# Editing a minibinder against D,D-heptose 1,7-bisphosphate phosphatase

The target is D,D-heptose 1,7-bisphosphate phosphatase, an enzyme that removes a phosphate from a seven-carbon sugar. The site lies near the end of its chain, on an exposed strand and the neighboring loops. All structures and binding outcomes here are computed predictions, not assay measurements.

Target sequence: MRKAVFLDRDGVINENVDDLISPDQFRMFPEAPKAILSLHEAGYLIIVVTNQPSIAKGFCTMDDIKRIHKKMEKELLREGARVDAIYVCPHHPEKGHSGEIKELKIDCDCRKPKPGLLLGAMREHDIDPKKSYMVGDSLSDIAAGKEAGCVTILLKKGGGAKTVHKKMTIHMPDFTVHDLTEAASVILKKSS

Starting binder: MRRRRANFTFTLEFRPNARGRLVPSLMVARFSDGSVLRGRIDSDDPEEQKRYLDRFLDELRRKPGVVDDPLEIIRDFFDSVTQ

Modelled complex:
């Protein structure tokens, strides 16, 4: 079985933007290519797992997301880095957005904090979760990684206001770091 | 970074106040060994709510294997949903 590093996209590889729907809005963190390259050189599959509810909300299409990902891949390649696969959840369970795509407004199994994207990738690539990591900037990433059986790393990028629900549960990450460089250091030290 | 940490979840429950806004009402930590720590929040005043959180985190810190990182994560989360 293979080993992988699962990466959230927004807040891990690129700067967060409210509804990132165009390549012009995509700004890669300067440390991301080198960190990804070092993990890949250590034998990890690099797999992106991202929630893109803007599709369900009708703000963009899957083709728009593919254009963003082509820009991301091109920028990584300029520094010798690449990702091995990208998994996207286009769903959003909350209804009421003007222009929403009703078929995607479902309570799916793939939207993080559910582990569906990670589990699907593990089946497709024959990945051992016990040798693998989930790196994210949100607690939903940590929950998905824990549910999938990965070691979890939270990037502390600072907090903002969150939508409140009557009952909110968080899972504790195995590690907390400040950026992807630190995450790579944790992974590489633990794995050697 | 610390190893040998306790594995647990933290749940924050909310109730509507007199104006219909959700305010925190119950803190629950559930450990993998099945043990549970609960702390009620019996105030709508944000400063009193923080004091309830402080007491809960003090109790949580005394549990075997609990390190500071999870406590900081809980505090950051609490602040993010009560501002």
């Amino acid at each position: 079985m293979r080993k992988a590093v699962f990466l959230d996209r927004d807040g891990v590889i690129n700067e967060n933007v409210d509804d990132l729907i165009s390549p012009d809005q995509f700004r890669m963190f300067p440390e991301a290519p080198k960190a990804i390259l070092s993990l890949h050189e250590a034998g990890y599959l690099i797999i992106v797992v991202t929630n893109q509810p803007s599709i369900a909300k009708g703000f963009c299409t899957m083709d728009d997301i593919k254009r963003i990902h082509k820009k991301m891949e091109k920028e990584l390649l300029r520094e010798g880095a690449r990702v091995d696969a990208i998994y996207v959840c286009p769903h959003h369970p909350e209804k009421g957005h003007s222009g929403e795509i009703k078929e995607l407004k479902i309570d799916c199994d793939c939207r993080k904090p559910k582990p569906g994207l990670l589990l699907g990738a593990m089946r497709e690539h024959d990945i051992d979760p016990k040798k693998s990591y989930m790196v994210g900037d949100s607690l939903s990433d940590i929950a998905a990684g824990k549910e999938a059986g990965c070691v979890t790393i939270l990037l502390k990028k600072g907090g903002g206001a969150k939508t409140v629900h009557k009952k909110m549960t968080i899972h504790m990450p195995d590690f907390t770091v400040h950026d992807l460089t630190e995450a790579a250091s944790v992974i590489l030290k633990k794995s050697s | 970074m610390r190893r040998r940490r306790a594995n647990f979840t933290f749940t924050l429950e909310f109730r509507p106040n007199a104006r219909g806004r959700l305010v925190p009402s119950l803190m629950v930590a559930r450990f993998s060994d099945g043990s549970v720590l609960r702390g009620r929040i019996d105030s709508d005043d944000p400063e009193e709510q923080k004091r309830y959180l402080d007491r809960f985190l003090d109790e949580l810190r005394r549990k075997p294997g609990v390190v500071d990182d999870p406590l900081e994560i809980i505090r950051d989360f609490f602040d993010s949903v009560t501002q």

The binder has 83 residues, so higher numbers always belong to the target. Its first strand pairs with the target's backbone around Lys166 to Ile170, while its second helix lies against Met168, Ile170, Met172 and Pro173. Each step edits the running best, initially the starting binder.

## Step 1: asparagine 7 to aspartate, phenylalanine 10 to tyrosine, phenylalanine 14 to methionine

Would these edits disrupt binding to the target?

Result: No, they are predicted to enhance it, and all three carry forward.

On the first strand, Tyr10 keeps the old contacts with Ile170, and Met14 still rests against Val164, Lys166 and Met168. Loop residue Asp7 only grazes Lys146, although its charge may suit that neighbor. The contacts change too little to explain the gain.

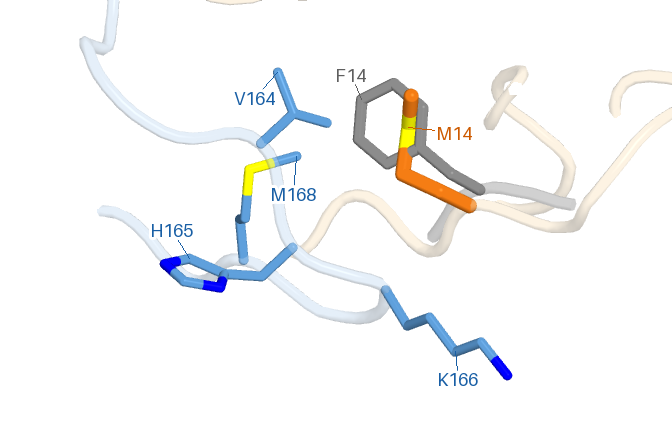
Phenylalanine 14 to methionine near Val164, Lys166 and Met168, with the old side chain gray, the new one orange and target residues blue. Throughout, dashed lines are the polar contacts of just the one model drawn; some don't hold up in repeat predictions, and the text doesn't count them.

## Step 2: leucine 12 to alanine, aspartate 69 to glutamate, phenylalanine 77 to arginine

Is this variant worth pursuing for binding?

Result: No, it is predicted to bind far worse.

No reliable pose emerges. In the running best, Leu12 pairs with Met168, Asp69 hydrogen-bonds to Thr176, and the helix's Phe77 covers Met168 and Ile170. A charged arginine plausibly suits that greasy patch poorly, but any of the edits could contribute.

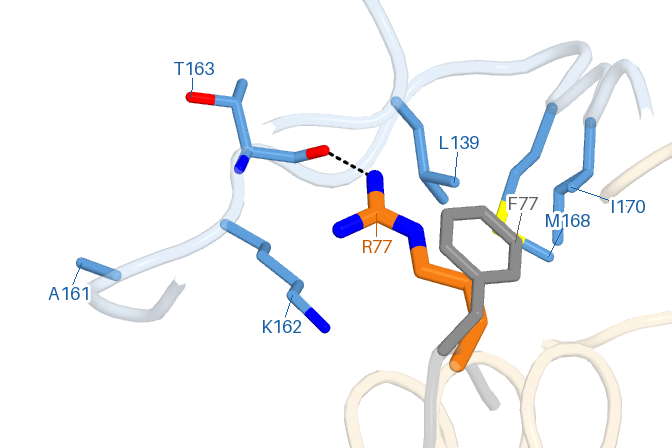
Phenylalanine 77 to arginine, with Leu139, Met168 and Ile170.

## Step 3: arginine 5 to valine, tyrosine 10 to arginine, glutamate 13 to aspartate

Would this variant hurt the binder's grip?

Result: Yes, the modelled grip weakens sharply.

The binder's placement becomes uncertain. Valine cannot reproduce the hydrogen bond from loop residue Arg5 to Asp174's backbone, and Arg10 would bring charge beside nonpolar Ile170. Either could matter, while Glu13 had only brushed the target.

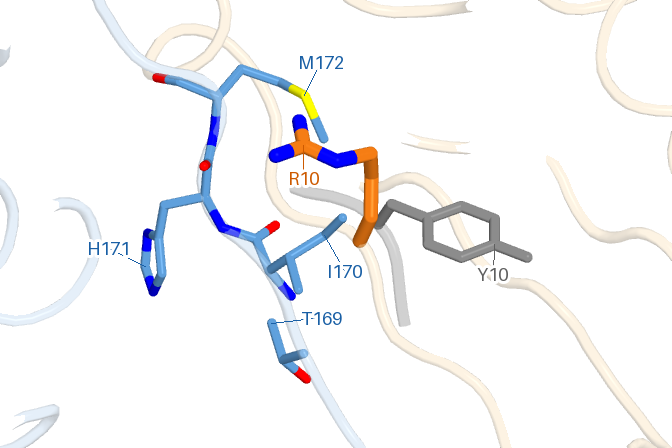
Tyrosine 10 to arginine, laid onto the earlier pose, near Ile170 and Met172.

## Step 4: threonine 11 to phenylalanine, leucine 12 to aspartate, isoleucine 73 to tyrosine

Would these edits disrupt binding?

Result: Yes, predicted binding is severely disrupted.

There is no dependable pose to inspect. Phenylalanine lacks the hydroxyl that bonds Thr11 to Thr169, aspartate generally favors strands less than leucine, and tyrosine may crowd Ile73's place against Leu154 and Pro173.

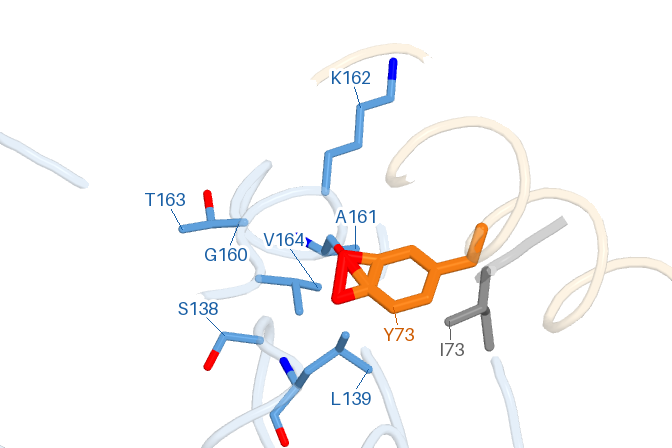
Isoleucine 73 to tyrosine, with Leu139, Gly160 and Ala161.

## Step 5: methionine 14 to asparagine, isoleucine 73 to asparagine

Is this pair worth pursuing?

Result: No, it is expected to bind much worse.

Asn14 gains a hydrogen bond to His165's backbone but lets go of Met168. Asn73 trades packing against Leu154 and Pro173 for a bond to Thr176, which Asp69 no longer holds. The new polar contacts apparently do not repay the lost nonpolar ones.

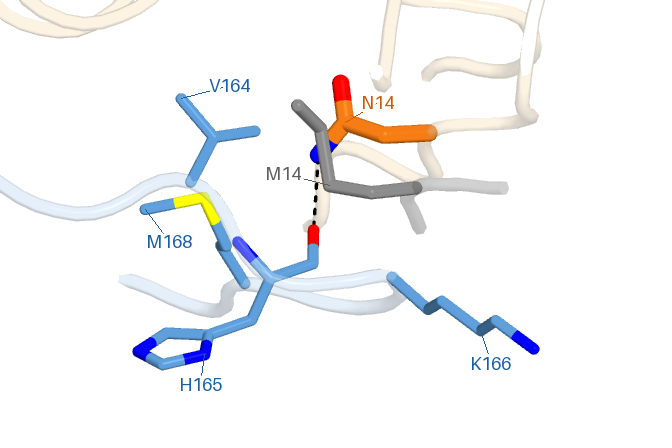
Methionine 14 to asparagine, with Val164, His165, Lys166 and Met168.

## Step 6: arginine 5 to tyrosine, phenylalanine 8 to isoleucine

Would this variant hurt the grip on the target?

Result: Yes, it is predicted to weaken binding.

Tyr5 gives up the bond to Asp174, instead touching Pro173 and bonding to Thr176, while Asp69 loses its own bond there. At the strand's start, Ile8 pairs with Met172's backbone but loses the ring's packing against that residue, which may be part of the cost.

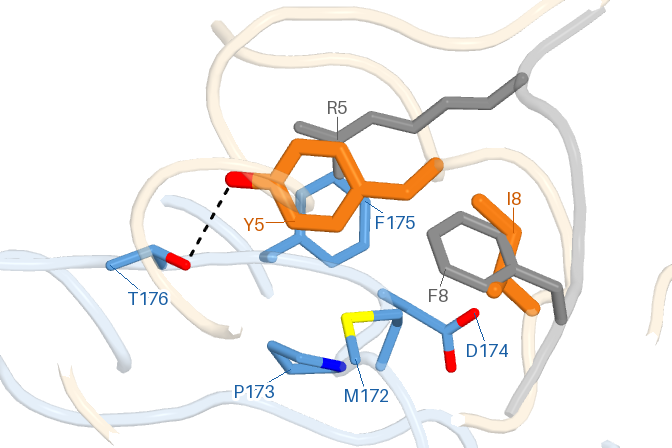
Arginine 5 to tyrosine and phenylalanine 8 to isoleucine, beside Met172, Pro173, Asp174 and Thr176.

## Step 7: tyrosine 10 to leucine, glutamate 13 to aspartate

Would these edits disrupt binding?

Result: Yes, modelled binding falls steeply.

Leu10 keeps its hold on Ile170, and Asp13 forms a salt bridge with Lys167. However, the binder shifts: Thr9 leaves Thr169 and His171, and Thr11 loses its bond to Thr169. A less well seated strand may outweigh the new bridge.

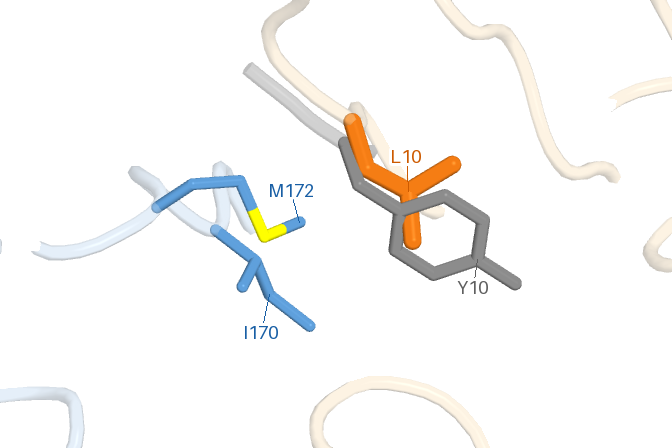
Tyrosine 10 to leucine, with Ile170 and Met172.

## Step 8: threonine 9 to serine, phenylalanine 77 to leucine, aspartate 79 to glutamate

Is this variant worth pursuing for binding?

Result: No, it is predicted to bind worse.

Ser9, a methyl group smaller, keeps His171 but loses Thr169. Leu77 reaches Ile170 but not Met168, and position 79 makes no lasting contact in either form. Thinner packing could be responsible, although Leu12 and Ile73 pick up some of it.

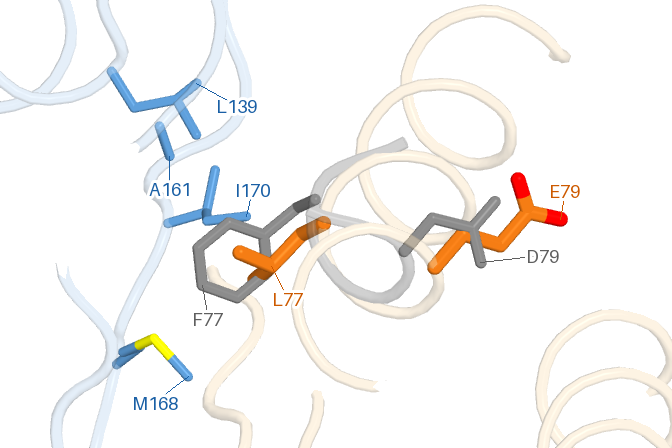
Phenylalanine 77 to leucine and aspartate 79 to glutamate, with Leu139, Met168 and Ile170.

## Step 9: leucine 12 to phenylalanine, glutamate 13 to alanine, aspartate 69 to threonine

Would this variant hurt the binder's grip?

Result: Yes, a large loss is predicted.

Phe12 adds packing against Met168, but Met14 stops packing on both Met168 and Lys166, perhaps displaced by the ring. Thr69 touches Thr176 without the former hydrogen bond. Ala13, like the glutamate, hardly meets the target.

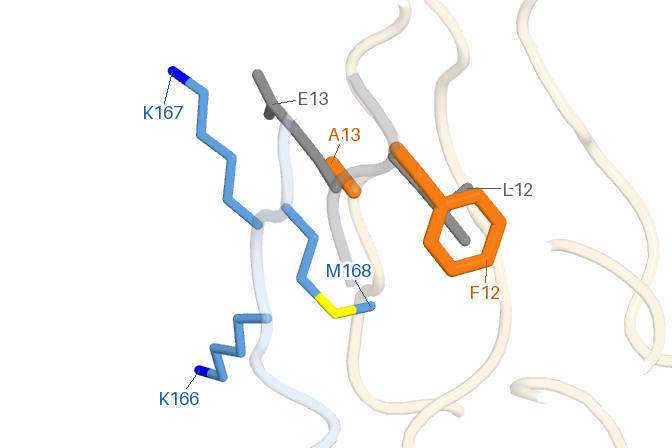
Leucine 12 to phenylalanine and glutamate 13 to alanine, beside Lys166, Lys167 and Met168.

## Step 10: glutamate 13 to lysine, aspartate 69 to arginine, phenylalanine 77 to isoleucine

Would these edits disrupt binding?

Result: Yes, the computed disruption is large.

Lys13 lies against the like-charged Lys167, and Arg69 touches Thr176 without bonding to it. Ile77 keeps Ile170 and exchanges Met168 for Leu139. Replacing two acids with bases plausibly works against a site so rich in lysine.

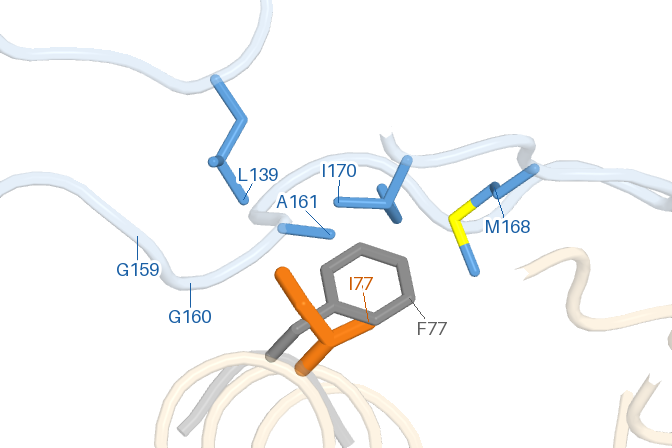
Phenylalanine 77 to isoleucine, with Leu139, Gly160, Met168 and Ile170.

## Step 11: tyrosine 10 to isoleucine, leucine 22 to asparagine, phenylalanine 77 to histidine

Is this combination worth pursuing?

Result: No, it is expected to bind far worse.

The prediction settles on no clear pose. Leu22, on the second strand, had rested against Val164 and Lys166. Making both it and position 77 more polar may weaken separate nonpolar contacts, and position 10 also loses its ring beside Ile170.

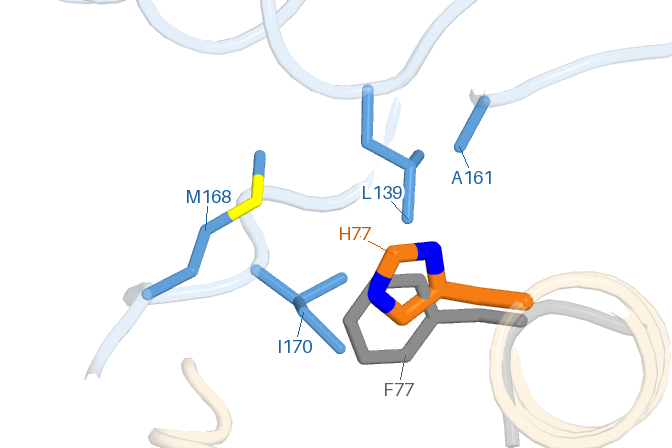
Phenylalanine 77 to histidine, with Leu139, Met168 and Ile170.

## Step 12: aspartate 7 to glutamine, isoleucine 74 to histidine, phenylalanine 77 to alanine

Would this variant hurt the grip on the target?

Result: Yes, predicted binding drops greatly.

No trustworthy placement is found. Histidine puts a polar ring where Ile74 met Met172, and alanine is probably too small to cover Met168 and Ile170. Gln7 also removes the negative charge near Lys146.

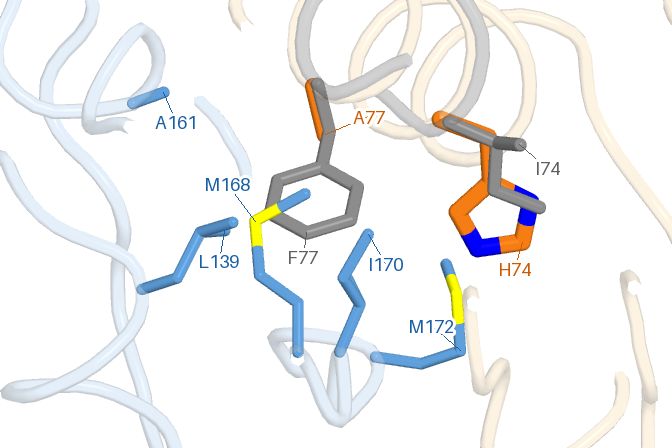
Phenylalanine 77 to alanine and isoleucine 74 to histidine, with Met168, Ile170 and Met172.

## Step 13: leucine 12 to phenylalanine, aspartate 69 to leucine, proline 70 to valine

Would these edits disrupt binding?

Result: Yes, modelled binding suffers badly.

The binder adopts another pose, with Phe12 pairing with Lys166 instead of Met168. Leu69 trades its hydrogen bond for packing against Leu154, Lys156 and Thr176, and Val70 reaches beyond Met172 to Leu139 and Pro173. Extra nonpolar contact seems not to compensate for the altered strand pairing.

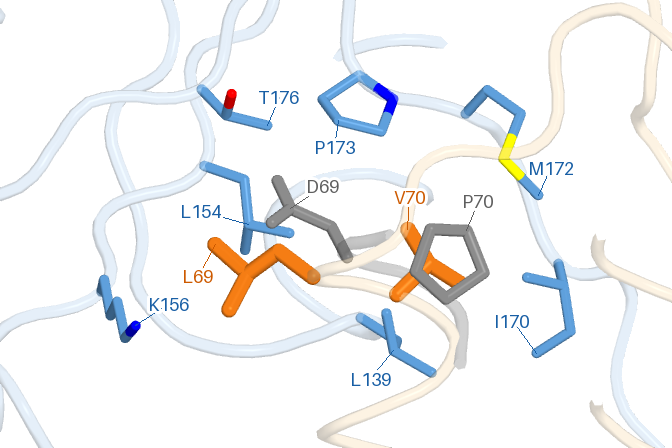
Proline 70 to valine and aspartate 69 to leucine, with the old binder laid onto the new pose, near Leu139, Lys156, Met172 and Thr176.

## Step 14: proline 70 to aspartate, phenylalanine 77 to isoleucine

Is this pair worth pursuing for binding?

Result: Yes, it is predicted to bind better, and both edits join the running best.

Asp70 still touches Met172, and aspartate generally suits the start of a helix. Ile77 leaves Met168 and nestles against Leu139, Gly160 and Ile170. Arg5 now bonds to Pro173's backbone and Thr176, and Phe8 pairs with Met172, though Tyr10 and Met14 lose some packing.

Ile77 also appears in step 10, suggesting that the loss there owes more to its companions. Neither edit here is tested alone.

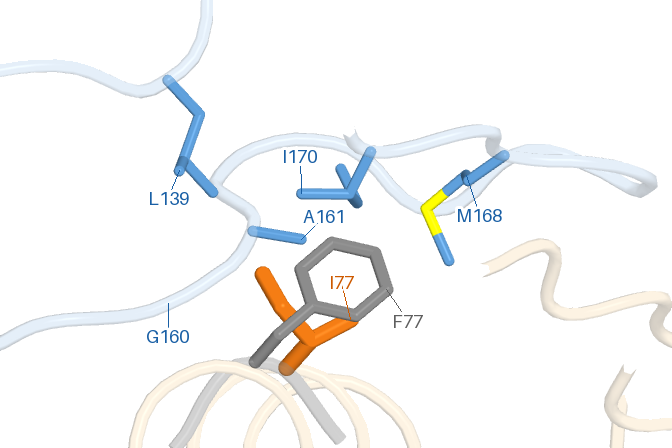
Phenylalanine 77 to isoleucine, beside Leu139, Gly160, Met168 and Ile170.

## Step 15: arginine 5 to leucine, threonine 11 to arginine

Would this variant hurt the binder's grip?

Result: Yes, the expected grip is much weaker.

Leucine's side chain cannot hydrogen-bond, and position 5 loses steady contact. Arg11 bonds to Lys167's backbone instead of Thr169. The pose shifts and Leu12 unpairs from Met168, suggesting that one or both original residues help seat the strand.

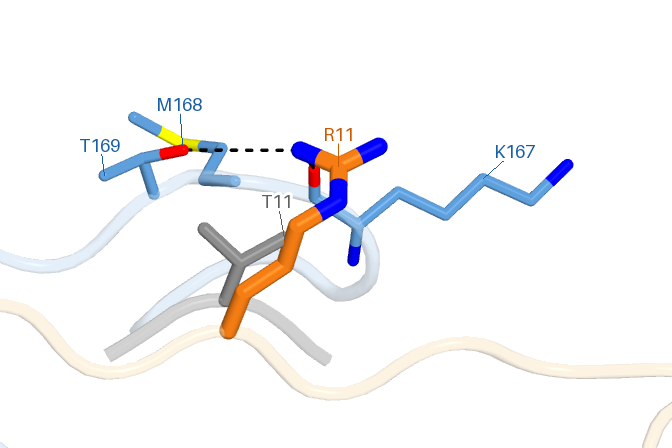
Threonine 11 to arginine, with Lys167, Met168 and Thr169.

## Step 16: glutamate 13 to tyrosine, methionine 14 to phenylalanine, isoleucine 77 to phenylalanine

Would these edits disrupt binding?

Result: Yes, predicted binding declines.

Both restored phenylalanines reach Met168, and Phe14 also meets Val164, but Phe77 gives up Leu139 and Gly160. Tyr13 lies against Lys167 without glutamate's complementary charge. Those losses may outweigh the added aromatic packing.

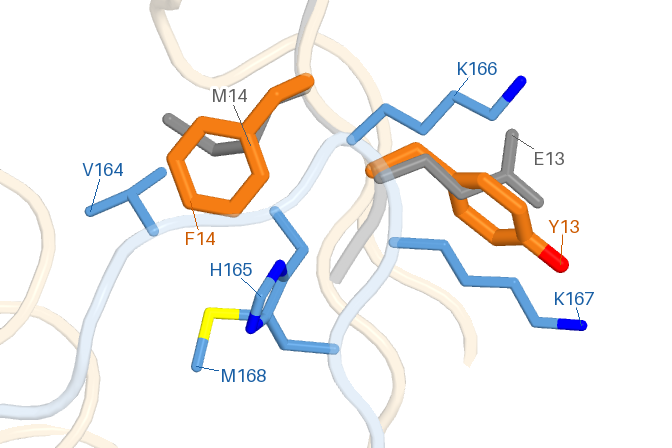
Methionine 14 to phenylalanine and glutamate 13 to tyrosine, with Val164, Lys166, Lys167 and Met168.

## Step 17: leucine 12 to glutamate, isoleucine 77 to valine

Is this variant worth pursuing?

Result: Not for binding; the prediction is about unchanged, so the running best stays.

Glu12 loses steady contact with Met168, Val77 retains only Ile170, and Thr11 loses its bond to Thr169. Tyr10 regains packing against Ile170, but the contacts do not explain why these losses cost so little.

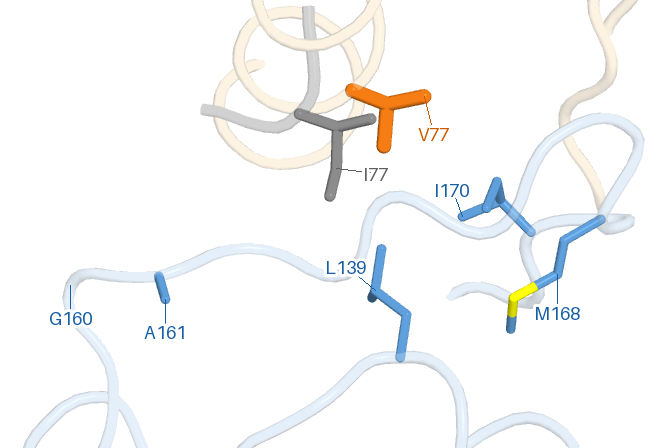
Isoleucine 77 to valine, with Leu139, Gly160 and Ile170.

## What this target wants from a binder

The best design comes from step 14 and carries Asp7, Tyr10, Met14, Asp70 and Ile77. It is predicted to bind better than the start, with a confidently modelled interface.

Final binder: MRRRRADFTYTLEMRPNARGRLVPSLMVARFSDGSVLRGRIDSDDPEEQKRYLDRFLDELRRKPGVVDDDLEIIRDIFDSVTQ

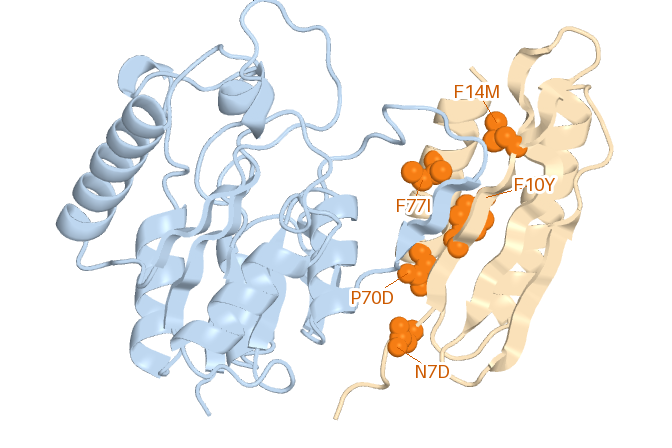
The final complex, with the target pale blue, the binder pale orange and side chains that differ from the start as orange spheres.

Because edits always come in groups, preferences at single positions remain inferences. The predictions favor a strand whose positions 8, 10, 12 and 14 pair with the target's Met172, Ile170, Met168 and Lys166. Aromatic residues serve at 8 and 10, methionine at 14, and threonines at 9 and 11 beside Thr169. Leucine works at 12, although one variant tolerates glutamate.

They also favor nonpolar side chains over the target's greasy surface: isoleucines at 73, 74 and 77 across Leu139, Ile170 and Met172, with Leu22 and Val81 against Val164. Around the rim, Arg5 bonds to Pro173 and Thr176, while acids meet lysines: Asp7 at Lys146, Glu13 at Lys167, and Asp69 and Glu72 at Lys156.

The predictions argue against polar replacements at 73, 74 or 77, added positive charge near the lysines, removing Arg5 or Asp69, and new contacts that come at the price of shifting the strand.